Client: The site combines a hollow lined with aromatic side chains and a rim of loops bearing charges and exposed backbone groups. How does a nanobody suit both kinds of chemistry? The target is the FKBP-type PPIase domain of FK506-binding protein 4 from Cryptococcus neoformans var. neoformans serotype D.

Target sequence: GKRLGMRYIGKLTNGKQFDANTSGKPFSFVLGKGEVIRGWDEGLAGMAVGGERRLTIPAALAYGNQKIPGIPKNSTLKFDVKLVSIN

Starting nanobody: EVQLVESGGGLVQPGGSLRLSCAASGFTISGLTMAWYRQAPGKGRELVAGILRNGSTNYADSVKGRFTISRDNAKNTLYLQMNSLRPEDTAVYYCAAFNLPISGANGEGSYWGQGTLVTVSS

Structure prediction before any mutation:
Amino acid sequence: GKRLGMRYIGKLTNGKQFDANTSGKPFSFVLGKGEVIRGWDEGLAGMAVGGERRLTIPAALAYGNQKIPGIPKNSTLKFDVKLVSIN
Amino acid sequence: EVQLVESGGGLVQPGGSLRLSCAASGFTISGLTMAWYRQAPGKGRELVAGILRNGSTNYADSVKGRFTISRDNAKNTLYLQMNSLRPEDTAVYYCAAFNLPISGANGEGSYWGQGTLVTVSS
């Protein structure tokens, strides 16, 4: 239920980056509410401000068989994340 | 309020060209991954062309070499230049924007226009 501010780099398993937030306004969302892919809701639980994690998220917890630019169907996603603020 | 408004669709003969525009309001497109999708009658929606936050582009095989996606950050507008049009390109074309890693289930970080019809007819 808390609002997190995040920095991240997202890559496919072949190393291609599909998105990042490393400067400017942090990415903001409410944890545990389905606003983000399930792999984030599950993988970011319990982080402290300043904490960093590396997530490997199978497609079932990401975008599944949806076609997104830069993300093929059924892609496993890798994220390096940093929590910069909590509510 | 966030809006994407497509324009530029119409009737064109095979071999012709059209340029689609997608004007965004309520958000800045330079920070998002954006795309054009299309849906032909009786078929599912398919990804046609995408442009990532870093400017990299990608295309469906069926349109490579004929279509070009671009954006003008100063006008906050996404474009699709369609050349050498074929009857198979007939579809409603949709502009979409994605604020990844937002889930599609809530829809809050993905936005879609209402579509613009392109008809390619001999």

Consultant: The structures and binding effects here all come from computation, not measurement. Numbering runs sequentially along each chain, with no antibody scheme. At the start, the binder's CDR3 loop lies against target Y8, F27, W40 and Y63, while its other two CDRs and framework gather around target P69. Each step is compared with the reference, the best design so far.

Client: Binder N99, in CDR3, only grazes target F27. Is N99->R expected to increase affinity?

Consultant: No; a decrease is expected. Arginine also just brushes target F27, so the contacts don't explain the loss. The start remains the reference.

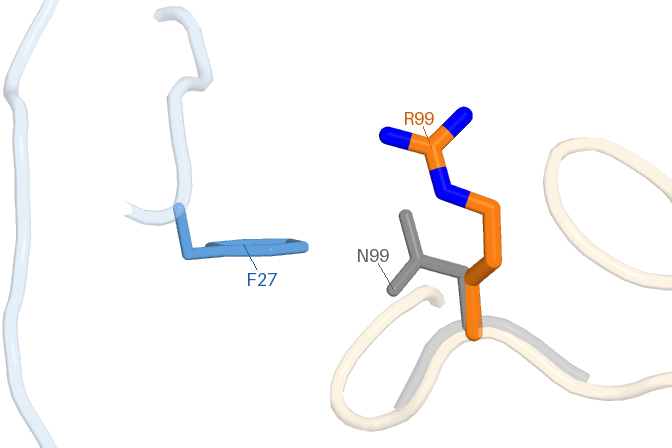
Binder N99->R beside target F27, with the old side chain gray, the new one orange and target residues blue. The close-ups each come from a single predicted structure, whose polar contacts are dashed; some don't hold up in repeat predictions, and the text doesn't count them.

Client: Binder S103, also in CDR3, rests on target V36 and shares a backbone hydrogen bond with target E35. Suppose S103->I were present. Would this be a poorer binder?

Consultant: Yes, a poorer one is predicted, so serine stays. Isoleucine lies against target Y63 and gives up both earlier contacts. Its branched bulk probably pulls this stretch of backbone away from its partner.

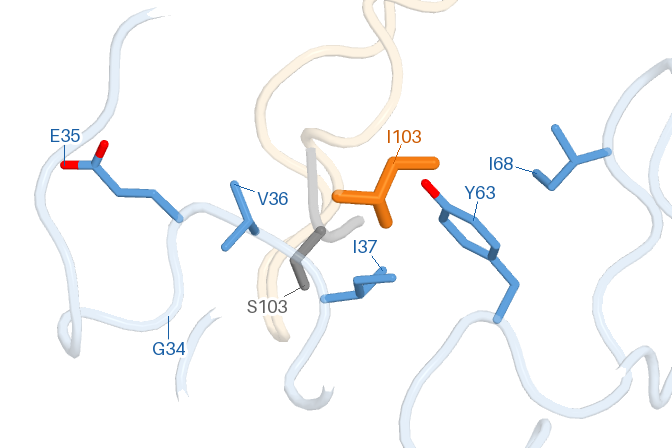
Binder S103->I with target E35, V36 and Y63.

Client: In CDR2, binder L52 sits against target P69 and G70. What would you expect from L52->D?

Consultant: Weaker binding is the expected result. Aspartate makes no lasting contact, and a carboxylate presumably prefers water to the nonpolar face of a proline. Leucine is kept.

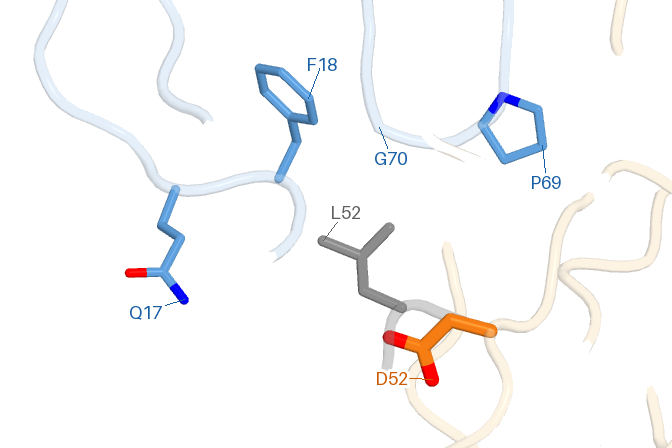
Binder L52->D with target Q17, F18, P69 and G70.

Client: Binder T33, in CDR1, touches target P69. Binder R53 forms a salt bridge with target D19 and a hydrogen bond to the A20 backbone. Binder I102 rests on target F27, its backbone bonded to Y63. Would a variant with T33->K, R53->H and I102->V be expected to bind less well than the reference?

Consultant: Yes, weaker binding is predicted, and none is kept. Lysine only skims target F18, D19 and P69. Histidine lies along target Q17 to A20, hydrogen bonding to Q17 and the F18 backbone, but the salt bridge is gone. Valine preserves the old contacts, and binder S103 gains a bond to the target G34 backbone. The lost charge pair may matter, but no single swap can be blamed.

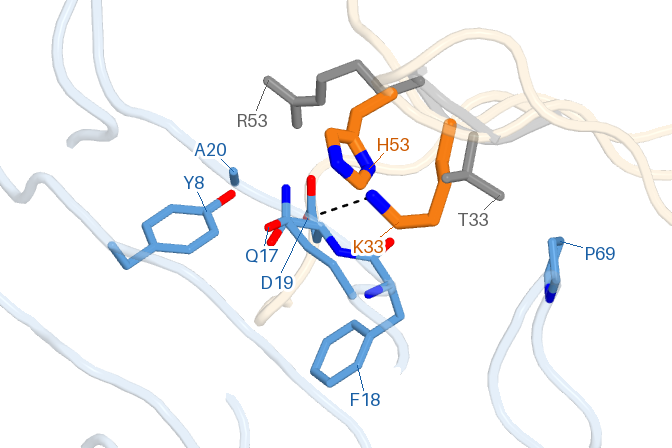
Binder R53->H and T33->K with target Q17, F18, D19, A20 and P69.

Client: Binder G104, in CDR3, has no stable contact with the target. Is G104->L expected to increase affinity?

Consultant: No; essentially no change is expected. Leucine reaches target Y63, Q66 and I68, yet the added contact brings no clear benefit in this design. The reference keeps glycine.

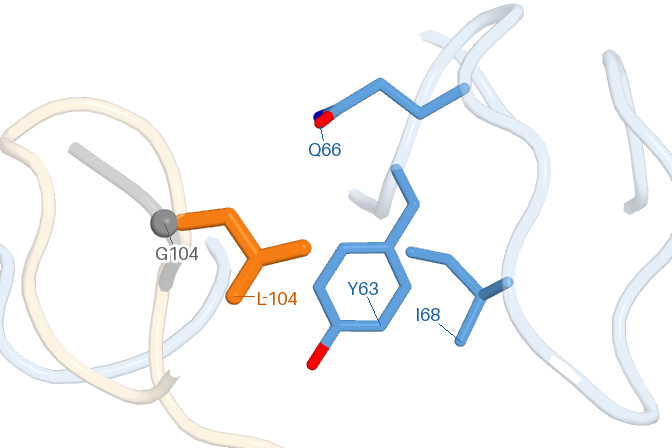
Binder G104->L with target Y63, Q66 and I68.

Client: Suppose L32->R, N58->D and I102->L were present. Binder L32, in CDR1, has no settled target contact, N58 in CDR2 brushes target P69 and G70, and I102 meets target F27 and Y63. Would this be a poorer binder?

Consultant: No, a better one is predicted, and all three swaps enter the reference. Aspartate forms a salt bridge with target K67, rests on P69 and hydrogen bonds to the G70 backbone. Arginine finds no steady partner, leucine keeps isoleucine's contacts, and binder S103 gains a bond to the target G34 backbone. Pairing an acid with the target's lysine is a plausible reason, though this step doesn't isolate it.

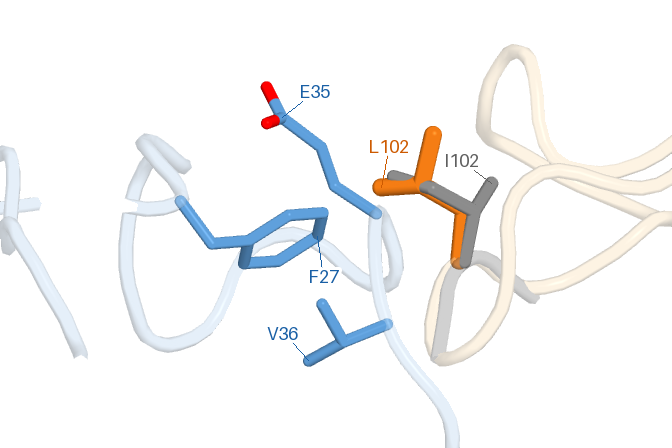
Binder I102->L with target F27, E35 and V36.

Client: Binder P101, in CDR3, nestles among target Y8, F27, I37, W40 and F79, with its backbone bonded to I37 and Y63. Binder L52 and D58 hold the target loop around P69. What would you expect from L52->G, D58->R and P101->T together?

Consultant: Much weaker binding is expected; the reference stands. No bound arrangement is predicted reliably, so new contacts can't be described. Plausibly glycine removes a nonpolar surface, arginine repels target K67 and threonine suits the hollow poorly, but their shares are unknown.

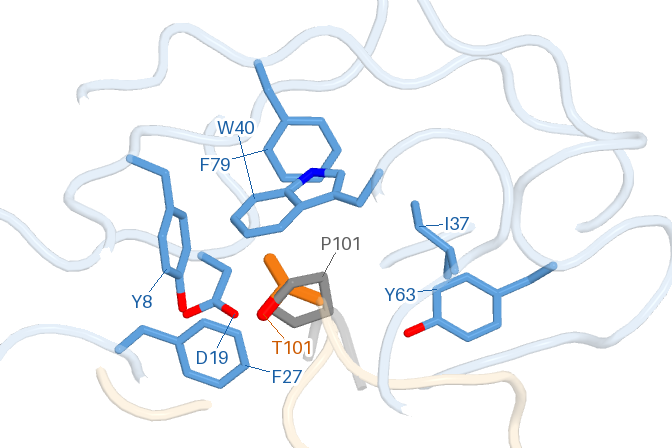
Binder P101->T with target Y8, F27, I37, W40, Y63 and F79.

Client: Binder R53 pairs with target D19, P101 occupies the hollow, and S103 follows target G34 to V36. With R53->G, P101->Y and S103->N, would one anticipate a lower predicted affinity?

Consultant: Yes, far weaker binding is predicted, and the swaps are dropped. The binder shifts position. Glycine and tyrosine make no lasting contact, asparagine only grazes target E35, and binder L100 leaves target F18, Y63 and I68. Tyrosine may be too large for the hollow, although the other swaps also remove contacts.

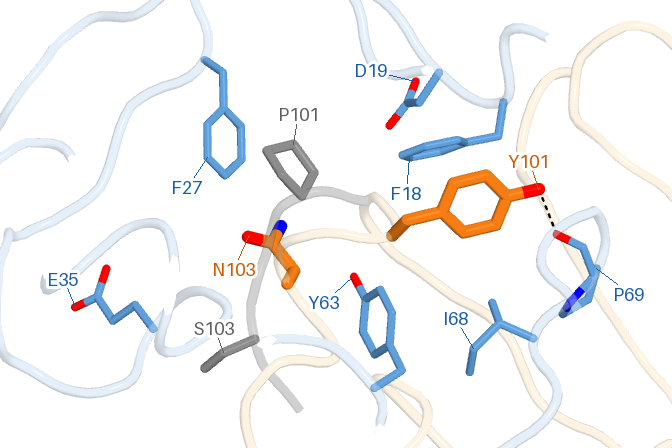
Binder P101->Y and S103->N near target F27, E35 and Y63, with the old binder laid onto the new pose.

Client: Binder F98, in CDR3, lies against target I68 and P69. Is F98->Y expected to increase affinity?

Consultant: No; a decrease is expected, so phenylalanine stays. Tyrosine touches the same residues, but binder A35 loses its contact with target P69. The added hydroxyl may unsettle a closely fitted nonpolar patch.

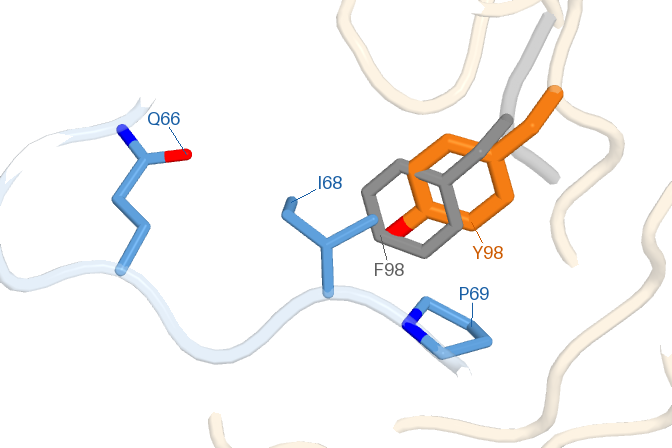
Binder F98->Y with target Q66, I68 and P69.

Client: Suppose P101->L alone were present, replacing the proline in the aromatic hollow. Would this be a poorer binder?

Consultant: Yes, a poorer one in the predictions, and it isn't kept. Leucine reproduces proline's contacts, but neighbouring binder L100 loses its backbone bond to target Y8 and its contacts with F18 and Y63, while gaining D19. Fitting leucine in seems to disturb the surrounding loop.

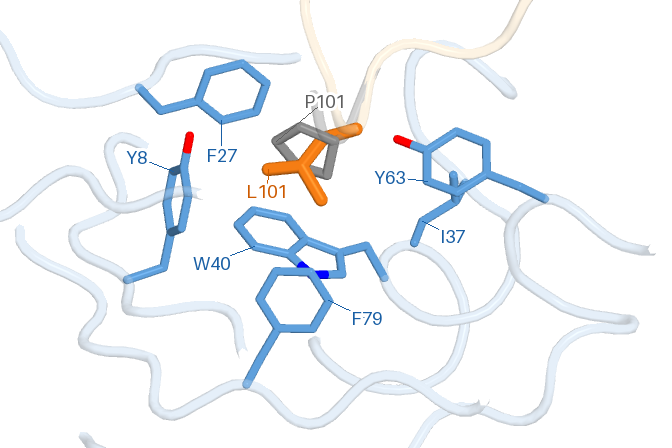
Binder P101->L with target Y8, F27, I37, W40, Y63 and F79.

Client: What would you expect from P101->W, given the aromatic target residues around that proline?

Consultant: The expected outcome is weaker binding, leaving the reference unchanged. Tryptophan touches only target V36. Hydrogen bonds from binder R53, L100 and S103 to target A20, Y8 and G34, respectively, also disappear. The double ring is probably too big to enter the hollow.

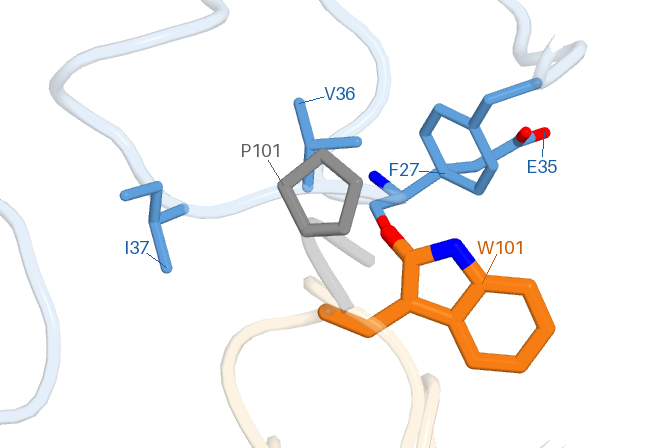
Binder P101->W near target F27, E35, V36 and I37, with the old binder laid onto the new pose.

Client: Would the P101->G variant, which removes the side chain from that hollow, be expected to bind less well than the reference?

Consultant: Yes, weaker binding is predicted, so proline stays. Glycine retains only the backbone bond to target Y63. Binder N99 settles onto target F27, and binder L100 onto target D19 and I71, but these apparently can't make up for an emptier hollow and a more flexible loop.

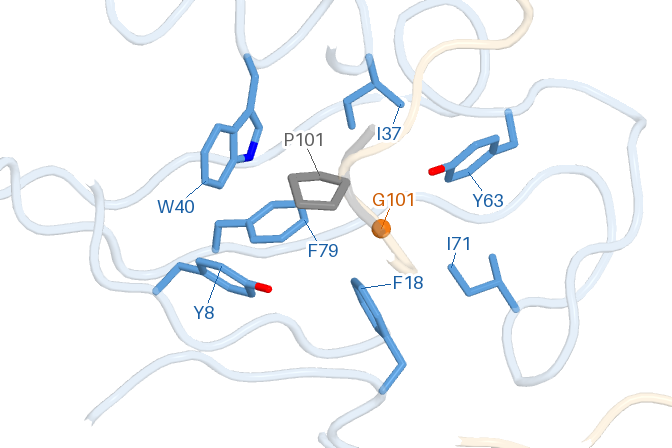
Binder P101->G with target Y8, I37, W40, Y63 and F79.

Client: Binder G104 still has no stable target contact. Is G104->L expected to increase affinity in the present reference?

Consultant: Yes, an increase is expected, and this becomes the reference. Leucine again covers target Y63, Q66 and I68, while binder L100 loses target F18 and binder S103 loses its bond to target G34. Burying nonpolar surface probably helps. The same swap was neutral before binder positions 32, 58 and 102 changed, so its value seems to depend on context, though its own contacts don't show why.

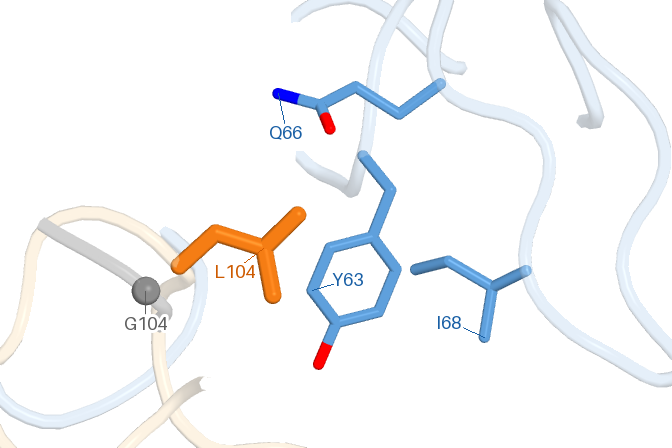
Binder G104->L beside target Y63, Q66 and I68.

Client: Binder G107, further along CDR3, also lacks a steady target partner. Suppose G107->P were present. Would this be a poorer binder?

Consultant: No, a better one is predicted, and proline joins the reference. It makes no lasting contact either, so contacts don't explain the gain. Proline restricts the backbone and might hold the loop nearer its bound shape.

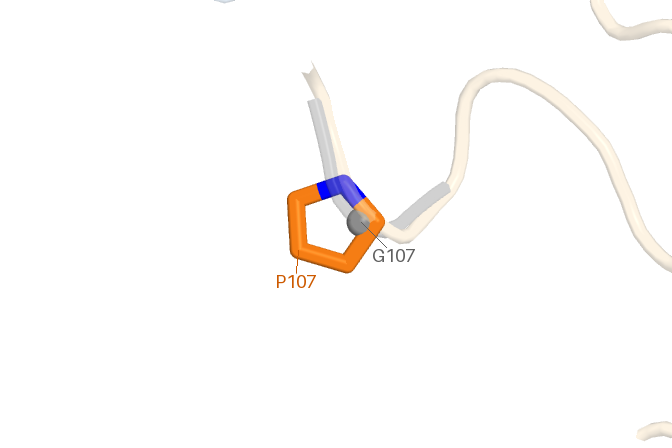
Binder G107->P, with no target residue close enough to be drawn.

Client: Binder T33 touches target P69, P101 sits in the hollow, and L104 covers target Y63, Q66 and I68. What would you expect from T33->V, P101->L and L104->G together?

Consultant: Much weaker binding is expected; none is carried forward. Valine still touches target P69, leucine occupies the hollow without the bond to target Y63, and glycine makes no steady contact. Binder F98 loses target I68, and binder L100 loses target Y8 and Y63, although binder S103 regains target G34. The earlier single swaps suggest that positions 101 and 104 both contribute.

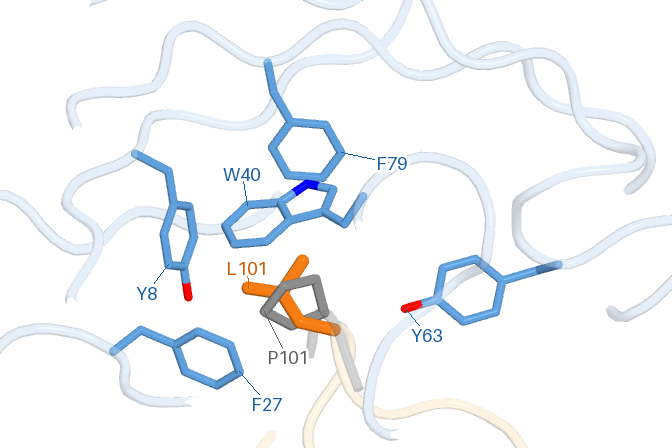
Binder P101->L with target Y8, F27, W40, Y63 and F79.

Client: With F98->E, replacing the ring that lies on target I68 and P69, would one anticipate a lower predicted affinity?

Consultant: Yes, far weaker binding is predicted, and the reference holds. Glutamate scarcely reaches target P69. Binder framework residue Y37 loses its bond to the target K67 backbone, and binder P101 loses target F79. A charge probably suits this nonpolar patch badly, with effects spreading to other contacts.

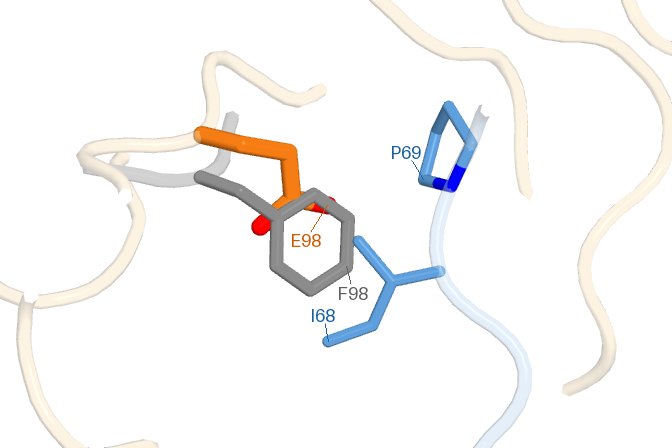
Binder F98->E with target I68 and P69.

Client: Binder D58 bonds to target K67 and G70, N99 grazes target F27, and P101 fills the hollow. Are D58->E, N99->G and P101->D together expected to increase affinity?

Consultant: No; a large decrease is expected, and they are dropped. Glutamate keeps both bonds, but the binder shifts, with glycine just brushing target D19 and aspartate just brushing target Y8 and F27. Binder L52 loses target F18, and binder L100 loses target Y63 and I68. The cost of burying a carboxylate among aromatic rings is a likely cause, though it isn't isolated.

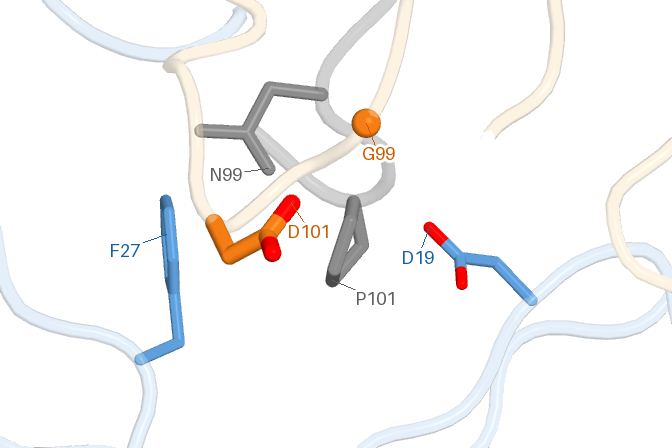
Binder P101->D and N99->G near target D19 and F27, with the old binder laid onto the new pose.

Client: Which design ranks highest overall?

Consultant: The one carrying L32->R, N58->D, I102->L, G104->L and G107->P. It is predicted to bind far better than the start, and its interface is modelled with confidence.

Its sequence: EVQLVESGGGLVQPGGSLRLSCAASGFTISGRTMAWYRQAPGKGRELVAGILRNGSTDYADSVKGRFTISRDNAKNTLYLQMNSLRPEDTAVYYCAAFNLPLSLANPEGSYWGQGTLVTVSS

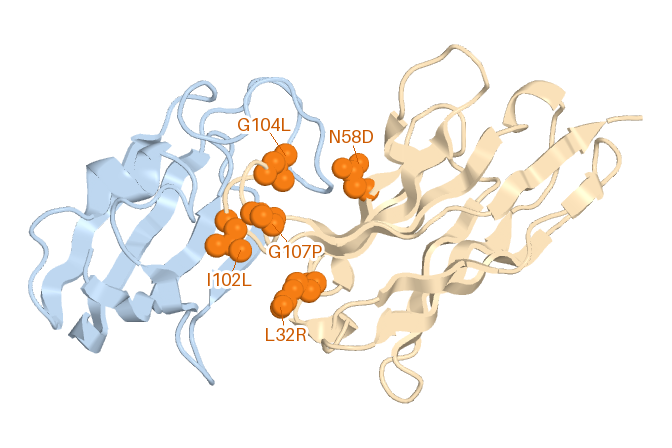
The whole final complex, with the target pale blue, the binder pale orange and side chains that differ from the start as orange spheres.

Client: What does this target want from a binder?

Consultant: The predictions favor proline at binder 101, seated among target Y8, F27, W40 and F79, with its backbone bonded to I37 and Y63. Around it, the best design has leucines at 100, 102 and 104, and a small serine at 103 whose backbone pairs with target E35. Proline is also favored at binder 107, perhaps for loop shape.

Around target P69, the predictions favor nonpolar side chains, namely binder F98 and L52. At the rim they favor designs with complementary charges, binder R53 with target D19 and binder D58 with target K67, although those positions change only alongside others.

They argue against acids at binder 52 or 98, even an added hydroxyl at 98, arginine at 99, isoleucine at 103, and either enlarging or removing the side chain at 101.